Target, a phage tail terminator-like protein from Phenylobacterium sp. (possibly one domain of it): MSSEQAMRGILQTRLLTLGWAEWTAFEGKGFADGREPNGTIPYQEVETRFASAVPIGLARTDMLGGTFQVRLMWPVAQVRASGIGAPNARAEAIKALFPRTWKQKTGGQTVKITRAPAITRGPPQGDRDVTIVRVRFADR

Starting design, a 69-residue minibinder: QKMSAEEFKELLENLAKEKGVDEEKAAHLIRALVFLYENGLFPFESEEQMKEAIEFLREVFKEKKKREQ

Here is the predicted structure of the unmutated complex.
Amino acid sequence: MSSEQAMRGILQTRLLTLGWAEWTAFEGKGFADGREPNGTIPYQEVETRFASAVPIGLARTDMLGGTFQVRLMWPVAQVRASGIGAPNARAEAIKALFPRTWKQKTGGQTVKITRAPAITRGPPQGDRDVTIVRVRFADR
Amino acid sequence: QKMSAEEFKELLENLAKEKGVDEEKAAHLIRALVFLYENGLFPFESEEQMKEAIEFLREVFKEKKKREQ
């Protein structure tokens, strides 16, 4: 749906203001220029999952929302050598982009942050140490 | 009529220049935004929606410049 795509665009575009435009794997599409990072380059993966509201005991709701997830894929060797400081610093910078006071409208669509973003450790994935930033959003 | 990907790229280049974003840093961002545009992440269905999107993108480059400093 165009509303979901507009919300993806808003969230992804704001993330890109922190750099790594070349090192972002977009959901279902990969990297914008087709260039994959080698094993020494940290990168980020984005995913947006929309939630459906079921009107039980309520009038119909048109609210659209979900979770915008950024997975920071850091070389395990670098984390083993230097600790989690670098991935945590980037995760905190991403969290700071999406405070509960932030909202944006474009394309007839609004995105509002509904909770302070969460930072968690993910399971290792191959040679990558994983840090996850989850951003909860809605259209109101 | 919907803006072509080349027209969108030119728009982004002009916004980056307007905000003084470093040329090499702007190139990667512009490439990614054009990629998103080609994949339907900036649907413009009306003149009003197009104006809103341009203002959003203008603020994006303003924010990009701010974070370079």
């Amino acid at each position: 749906m165009s509303s979901e795509q507009a919300m993806r665009g808003i969230l992804q575009t704001r993330l890109l203001t922190l750099g790594w435009a070349e090192w972002t794997a977009f959901e279902g599409k990969g990297f914008a220029d087709g260039r994959e990072p080698n094993g020494t380059i940290p990168y980020q993966e984005v995913e947006t999952r929309f939630a459906s509201a079921v009107p039980i005991g309520l009038a119909r709701t048109d609210m659209l929302g979900g979770t915008f997830q950024v997975r920071l894929m850091w070389p395990v060797a670098q984390v083993r050598a230097s600790g989690i400081g670098a991935p945590n610093a980037r995760a905190e910078a991403i969290k700071a982009l999406f405070p509960r006071t932030w909202k944006q409208k474009t394309g007839g669509q609004t995105v509002k942050i509904t909770r302070a973003p969460a930072i968690t450790r993910g399971p290792p994935q191959g040679d990558r140490d994983v840090t996850i930033v989850r951003v909860r959003f809605a259209d109101r | 009529q919907k803006m072509s990907a080349e027209e969108f790229k030119e728009l982004l280049e002009n916004l980056a220049k307007e905000k003084g974003v470093d040329e090499e840093k702007a190139a990667h961002l512009i490439r990614a935004l054009v990629f998103l545009y080609e994949n339907g992440l900036f649907p413009f269905e009306s003149e009003e929606q197009m104006k809103e999107a341009i203002e959003f993108l203008r603020e994006v480059f303003k924010e990009k410049k701010k974070r370079e400093q």

The site centers on the target's first helix, around G9, T13, L16 and T17. Loops carrying E22, F26, K29 and D33 flank it, as does a strand and turn from Q104 to G108. The binder meets it with its second and third helices and the loop between them. All structures and binding changes here are computed, and none has been observed experimentally. Each variant is compared with the baseline, the best design so far.

## Variant 1: H28->Y

H28->Y is predicted to bind much worse. In the binder's second helix, tyrosine rests against target E22 just as histidine does, and a few contacts shift elsewhere. The larger ring may fit poorly, but the contacts do not explain so large a drop.

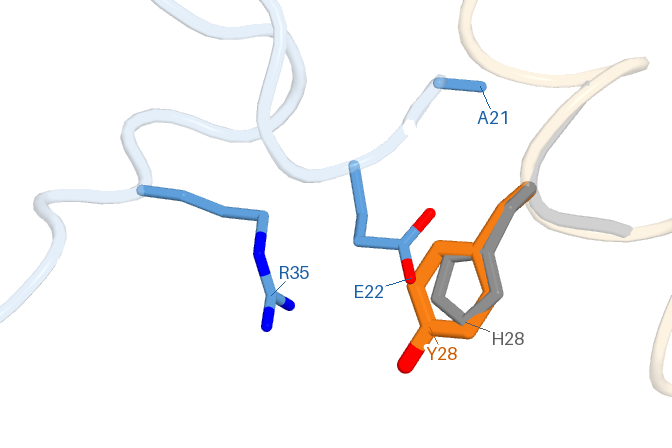
H28->Y near target A21, E22 and R35, with the old side chain gray, the new one orange and target residues blue. Each close-up shows one of several predicted models, with close polar atoms joined by dashes; a bond that most other predictions lack is treated as absent in the text.

## Variant 2: L36->V

L36->V gives a far poorer predicted binder. This second-helix position still touches target F26, while the salt bridge from binder E52 to target K105 disappears. Valine is shorter and less suited to helices than leucine, so it probably fills the space less well.

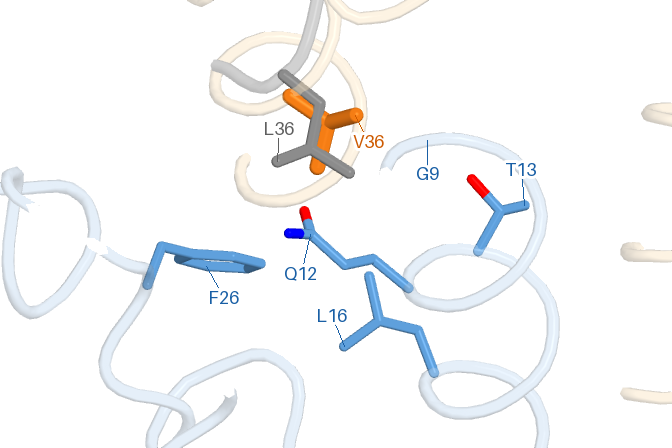
L36->V among target Q12, T13, L16 and F26.

## Variant 3: K64->R

K64->R is predicted to improve binding and becomes the baseline. Lysine, in the third helix, only grazes target T17 and G19, whereas arginine lies against T17. The charge is unchanged, so the broader guanidinium group may simply cover more surface. Binder N39 and L41 also pick up contacts with target Q5.

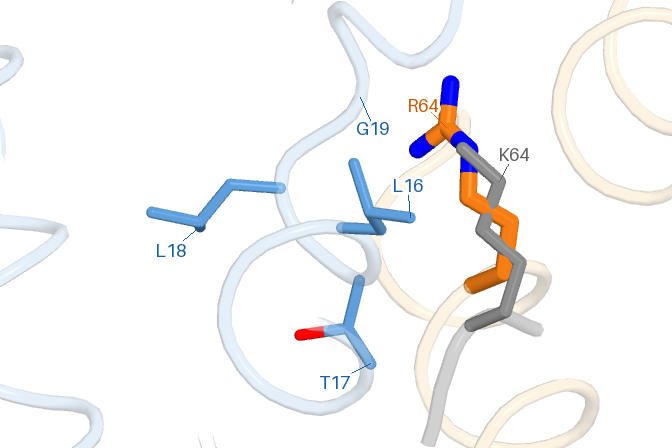
K64->R beside target T17, L18 and G19.

## Variant 4: N39->Y

N39->Y is expected to hurt. At the end of the second helix, asparagine hydrogen-bonds to target K29 and, through its backbone, to target Q5. Tyrosine still leans on K29 but makes neither bond, and its ring apparently offers too little in return.

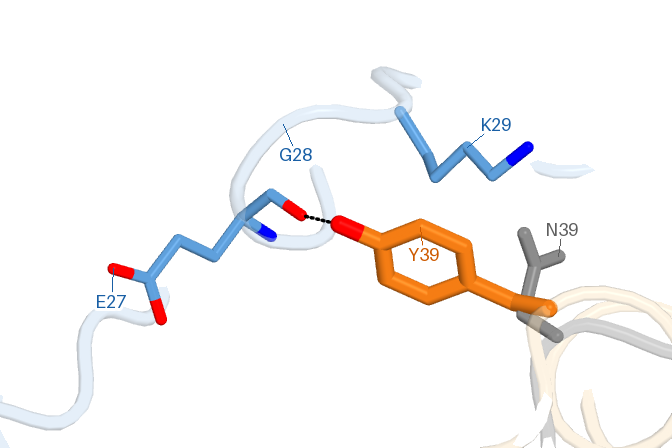
N39->Y beside target E27, G28 and K29.

## Variant 5: H28->P, L36->F, S46->T, Q49->N

Together, H28->P, L36->F, S46->T and Q49->N leave predicted binding about the same, and the baseline stays. Binder F36 adds target Q12 and L16 to its F26 contact, and P28 adds target A21 to E22. Loop position 46 still has no steady partner, position 49 keeps target G107, and binder N39 loses both hydrogen bonds. Gains and losses may be canceling.

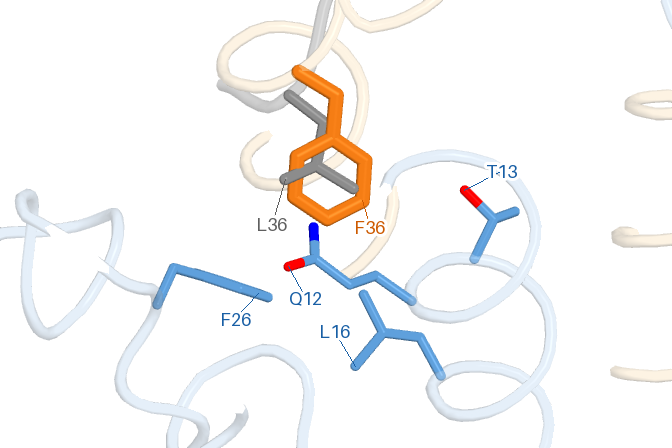
L36->F, one of this variant's swaps, with target Q12, T13, L16 and F26.

## Variant 6: L29->F, F35->L, G40->P, L41->V

Combining L29->F, F35->L, G40->P and L41->V is predicted to impair binding severely. No reliable bound arrangement emerges. In the baseline, binder L29 meets target L16, F35 covers target F26, K29 and A32, and L41 lies along target Q5, R8 and G9. Proline could also strain the loop, but no single swap can be blamed.

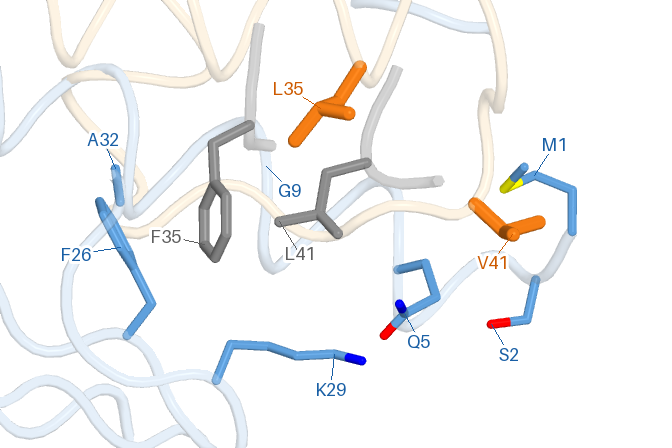
L41->V and F35->L laid onto the earlier design's pose, near target Q5, G9, F26, K29 and A32.

## Variant 7: L33->N

With L33->N, the design is predicted to bind much worse. Leucine in the second helix sits against target T13, which asparagine hardly reaches, and binder L41 loses target Q5 and G9. A shorter, polar side chain probably leaves this central spot underfilled.

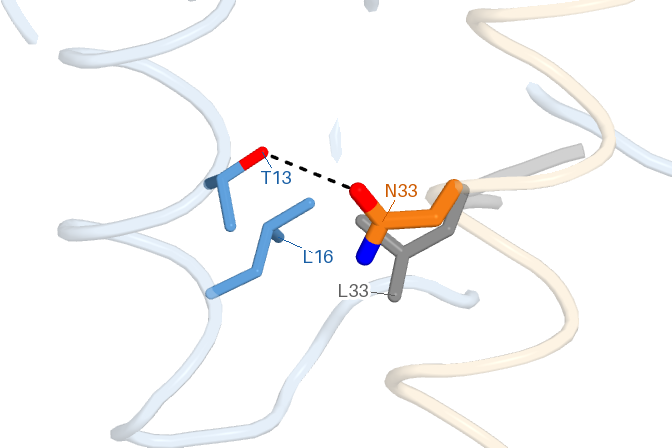
L33->N facing target T13 and L16.

## Variant 8: G40->H

G40->H makes a poorer predicted binder. Histidine gains contact with target M1, which the loop glycine only brushes, but binder N39 loses its bond to target Q5 and L41 loses target G9. The turn may rely on a backbone shape that glycine adopts more easily.

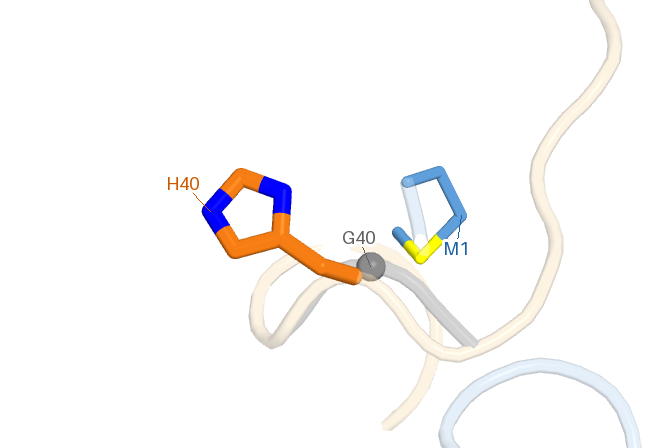
G40->H next to target M1.

## Variant 9: F42->S

F42->S is expected to hurt greatly. The loop phenylalanine only skims target G9 and T13, yet with serine the contacts around it rearrange: binder L41 loses target Q5 and G9, while P43 gains target G9 and I10. The ring likely braces the loop.

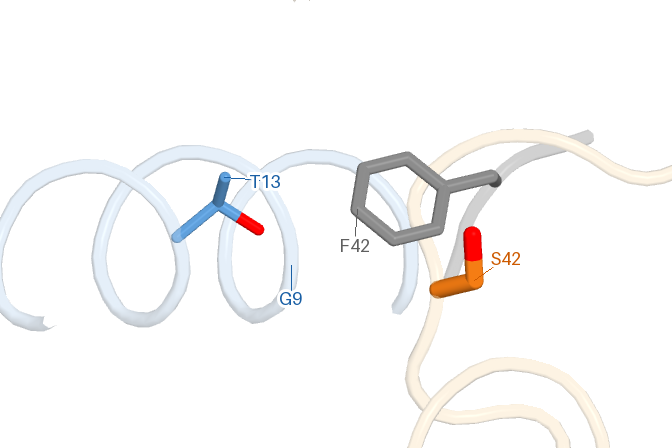
F42->S near target G9 and T13.

## Variant 10: H28->P

H28->P alone has little effect on predicted binding and is not carried forward. Proline makes only glancing contact with target A21 and E22, so histidine's packing on E22 seems dispensable. That suggests the earlier tyrosine suffers from its own bulk.

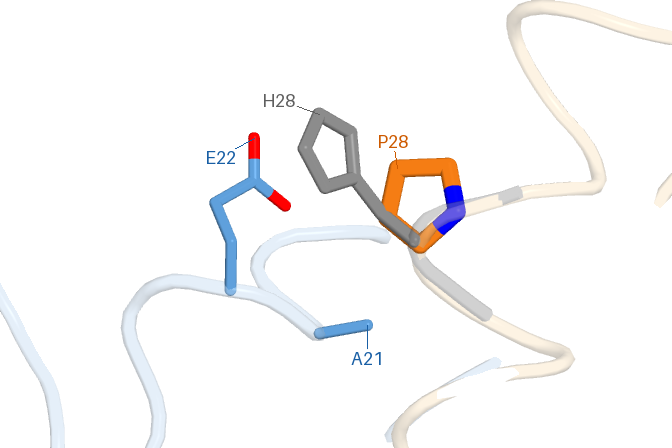
H28->P near target A21 and E22.

## Variant 11: L36->F

L36->F alone yields a better predicted binder and the new baseline. Leucine meets only target F26, while phenylalanine spans Q12, L16 and F26, apparently filling a largely nonpolar hollow. The gain comes although binder N39 loses both hydrogen bonds, so these are not essential. In variant 5, the accompanying swaps presumably mask the benefit.

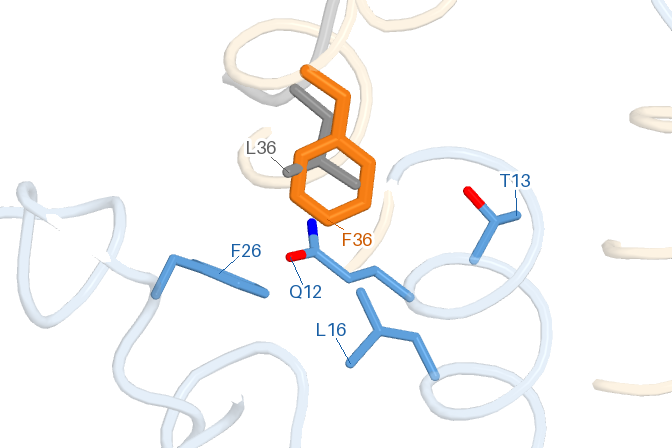
L36->F among target Q12, T13, L16 and F26.

## Variant 12: V60->K

V60->K is predicted to impair binding sharply. Valine in the third helix rests on target T13 and T17, and with lysine no trustworthy placement is found. A long, charged side chain probably cannot fit between the helices, and nearby target R14 may repel it.

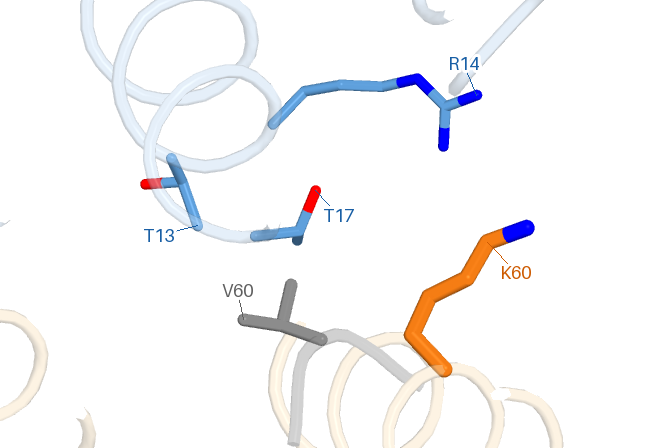
V60->K laid onto the earlier design's pose, near target T13, R14 and T17.

## Variant 13: L33->Y

The L33->Y variant is predicted to bind far worse. Tyrosine keeps target T13 and adds L16, but binder V60 loses T13 and binder R31 loses target A32. The ring may wedge the surfaces apart. Taken with the asparagine result, this points to a need for leucine's size and nonpolar character.

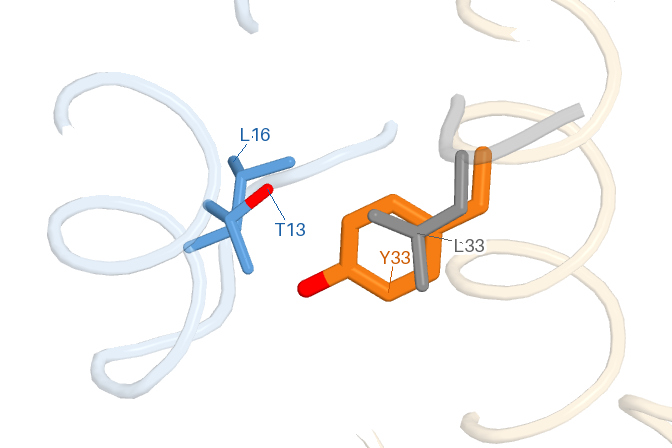
L33->Y against target T13 and L16.

## Variant 14: N39->Q, L41->M, A53->V, V60->A

N39->Q, L41->M, A53->V and V60->A are together expected to help, and all four enter the baseline. Binder Q39 restores the backbone hydrogen bond to target Q5, and M41 keeps leucine's contacts with target Q5, R8 and G9. In the third helix, V53 settles on target T106, which alanine only grazes, while A60 has less contact with target T13 and T17 than valine. Binder P43 and E52 also gain target G107. The fit around that turn may be tighter, but the credit cannot be divided.

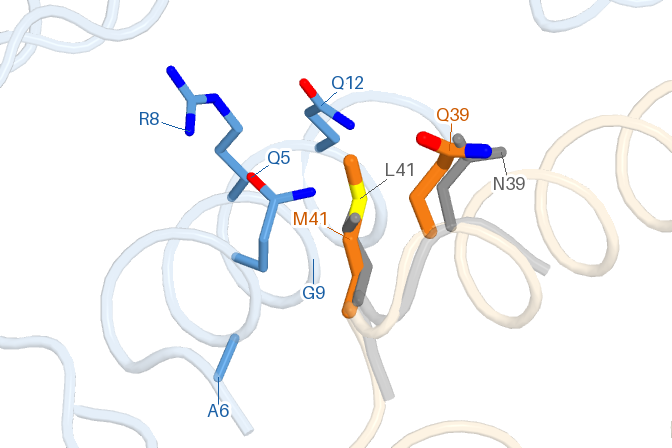
L41->M and N39->Q along target Q5, R8, G9 and Q12.

## Variant 15: E63->D

E63->D is predicted to bind worse. Glutamate in the third helix reaches target T17, whereas aspartate finds no lasting partner. With the charge preserved, shorter reach or aspartate's weaker helix preference is the likely cause.

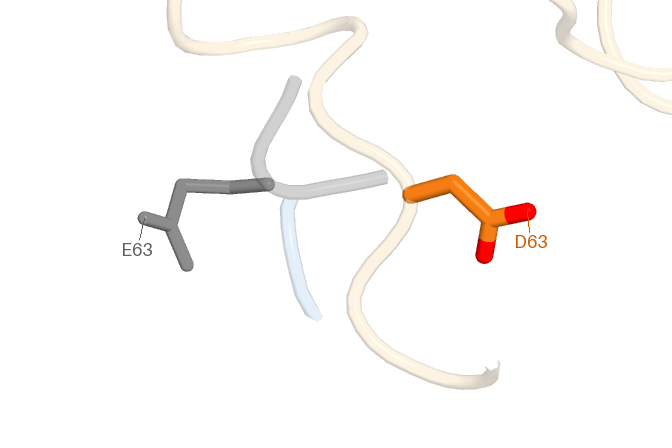
E63->D with the old binder laid onto the new pose and no target residue close enough to be drawn.

## Variant 16: P43->S, E45->I, E52->Q, R67->V

The set P43->S, E45->I, E52->Q and R67->V produces a much poorer predicted binder. In the binder's loop, S43 keeps target M1 but loses A6 and G107, and I45 loses M1. In the third helix, Q52 retains hydrogen bonds to the backbone of target G107 and G108 but no longer packs against T106 and G107. Binder V67, like arginine, touches target L18. Lost packing may explain the drop, though no swap is tested alone.

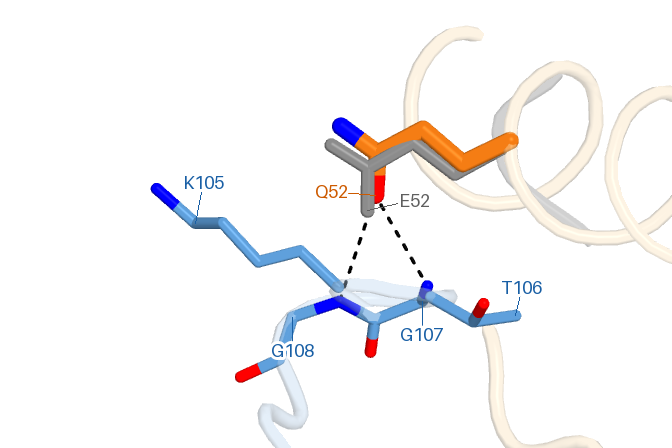
E52->Q, one of this variant's swaps, beside target K105, T106, G107 and G108.

## Variant 17: V53->S

V53->S is expected to hurt badly. Serine hardly touches target T106, where valine sits snugly, and neighboring binder E52 loses its packing on T106 and G107. Nonpolar bulk here seems to help seat the third helix against the target's strand.

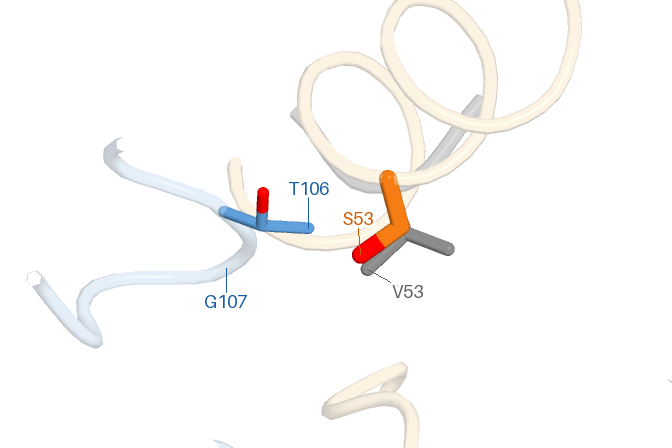
V53->S near target T106 and G107.

## Variant 18: R31->K

Predicted binding is essentially unchanged by R31->K, so the baseline keeps arginine. In the second helix, arginine forms a salt bridge with target D33, while lysine lies against target A32 and D33 without one. That bridge appears to add little.

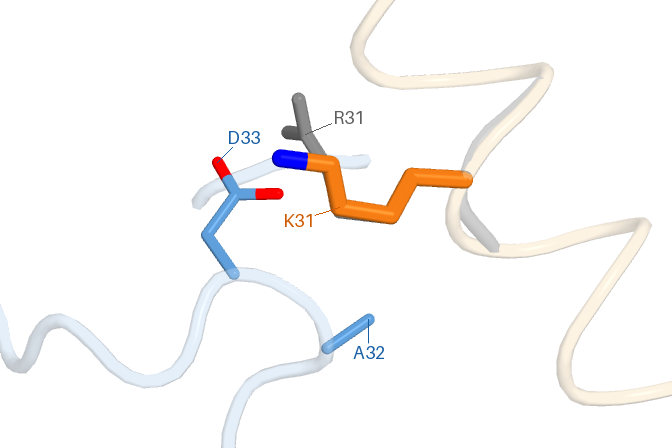
R31->K beside target A32 and D33.

## What the target wants

The best design overall is variant 14, carrying L36->F, N39->Q, L41->M, A53->V, V60->A and K64->R. It is predicted to bind far better than the start, with a confidently modelled interface.

Final sequence: QKMSAEEFKELLENLAKEKGVDEEKAAHLIRALVFFYEQGMFPFESEEQMKEVIEFLREAFKERKKREQ

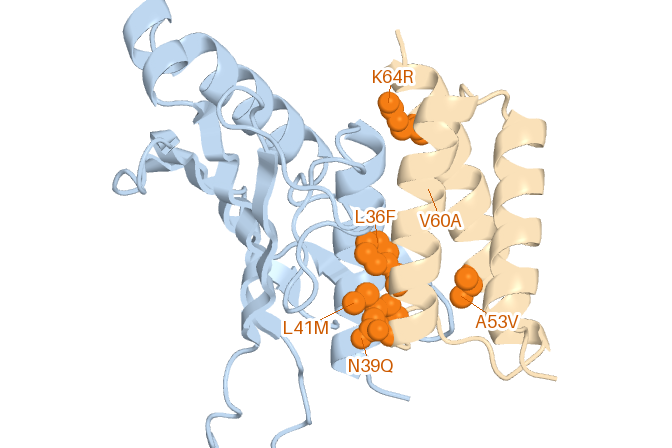
The final complex, with the target pale blue, the binder pale orange and side chains that differ from the start as orange spheres.

The predictions favor well-fitted nonpolar side chains at the center: phenylalanine at binder position 36 across target Q12, L16 and F26, leucine at 33 on target T13, and valine at 53 on target T106. Position 60 accepts the small, nonpolar alanine or valine. Binder F35 on target F26 and K29, M41 along the target's first helix, and F56 between that helix and the strand complete the core, though none is tested alone.

In the binder's loop, the predictions favor keeping G40 and F42. Near target T17 they favor long side chains, glutamate at 63 and arginine at 64. Position 31 tolerates either arginine or lysine, and 28 either histidine or proline. They disfavor tyrosine at 28, 33 or 39, valine at 36, lysine at 60, and small polar residues at 33, 42 or 53.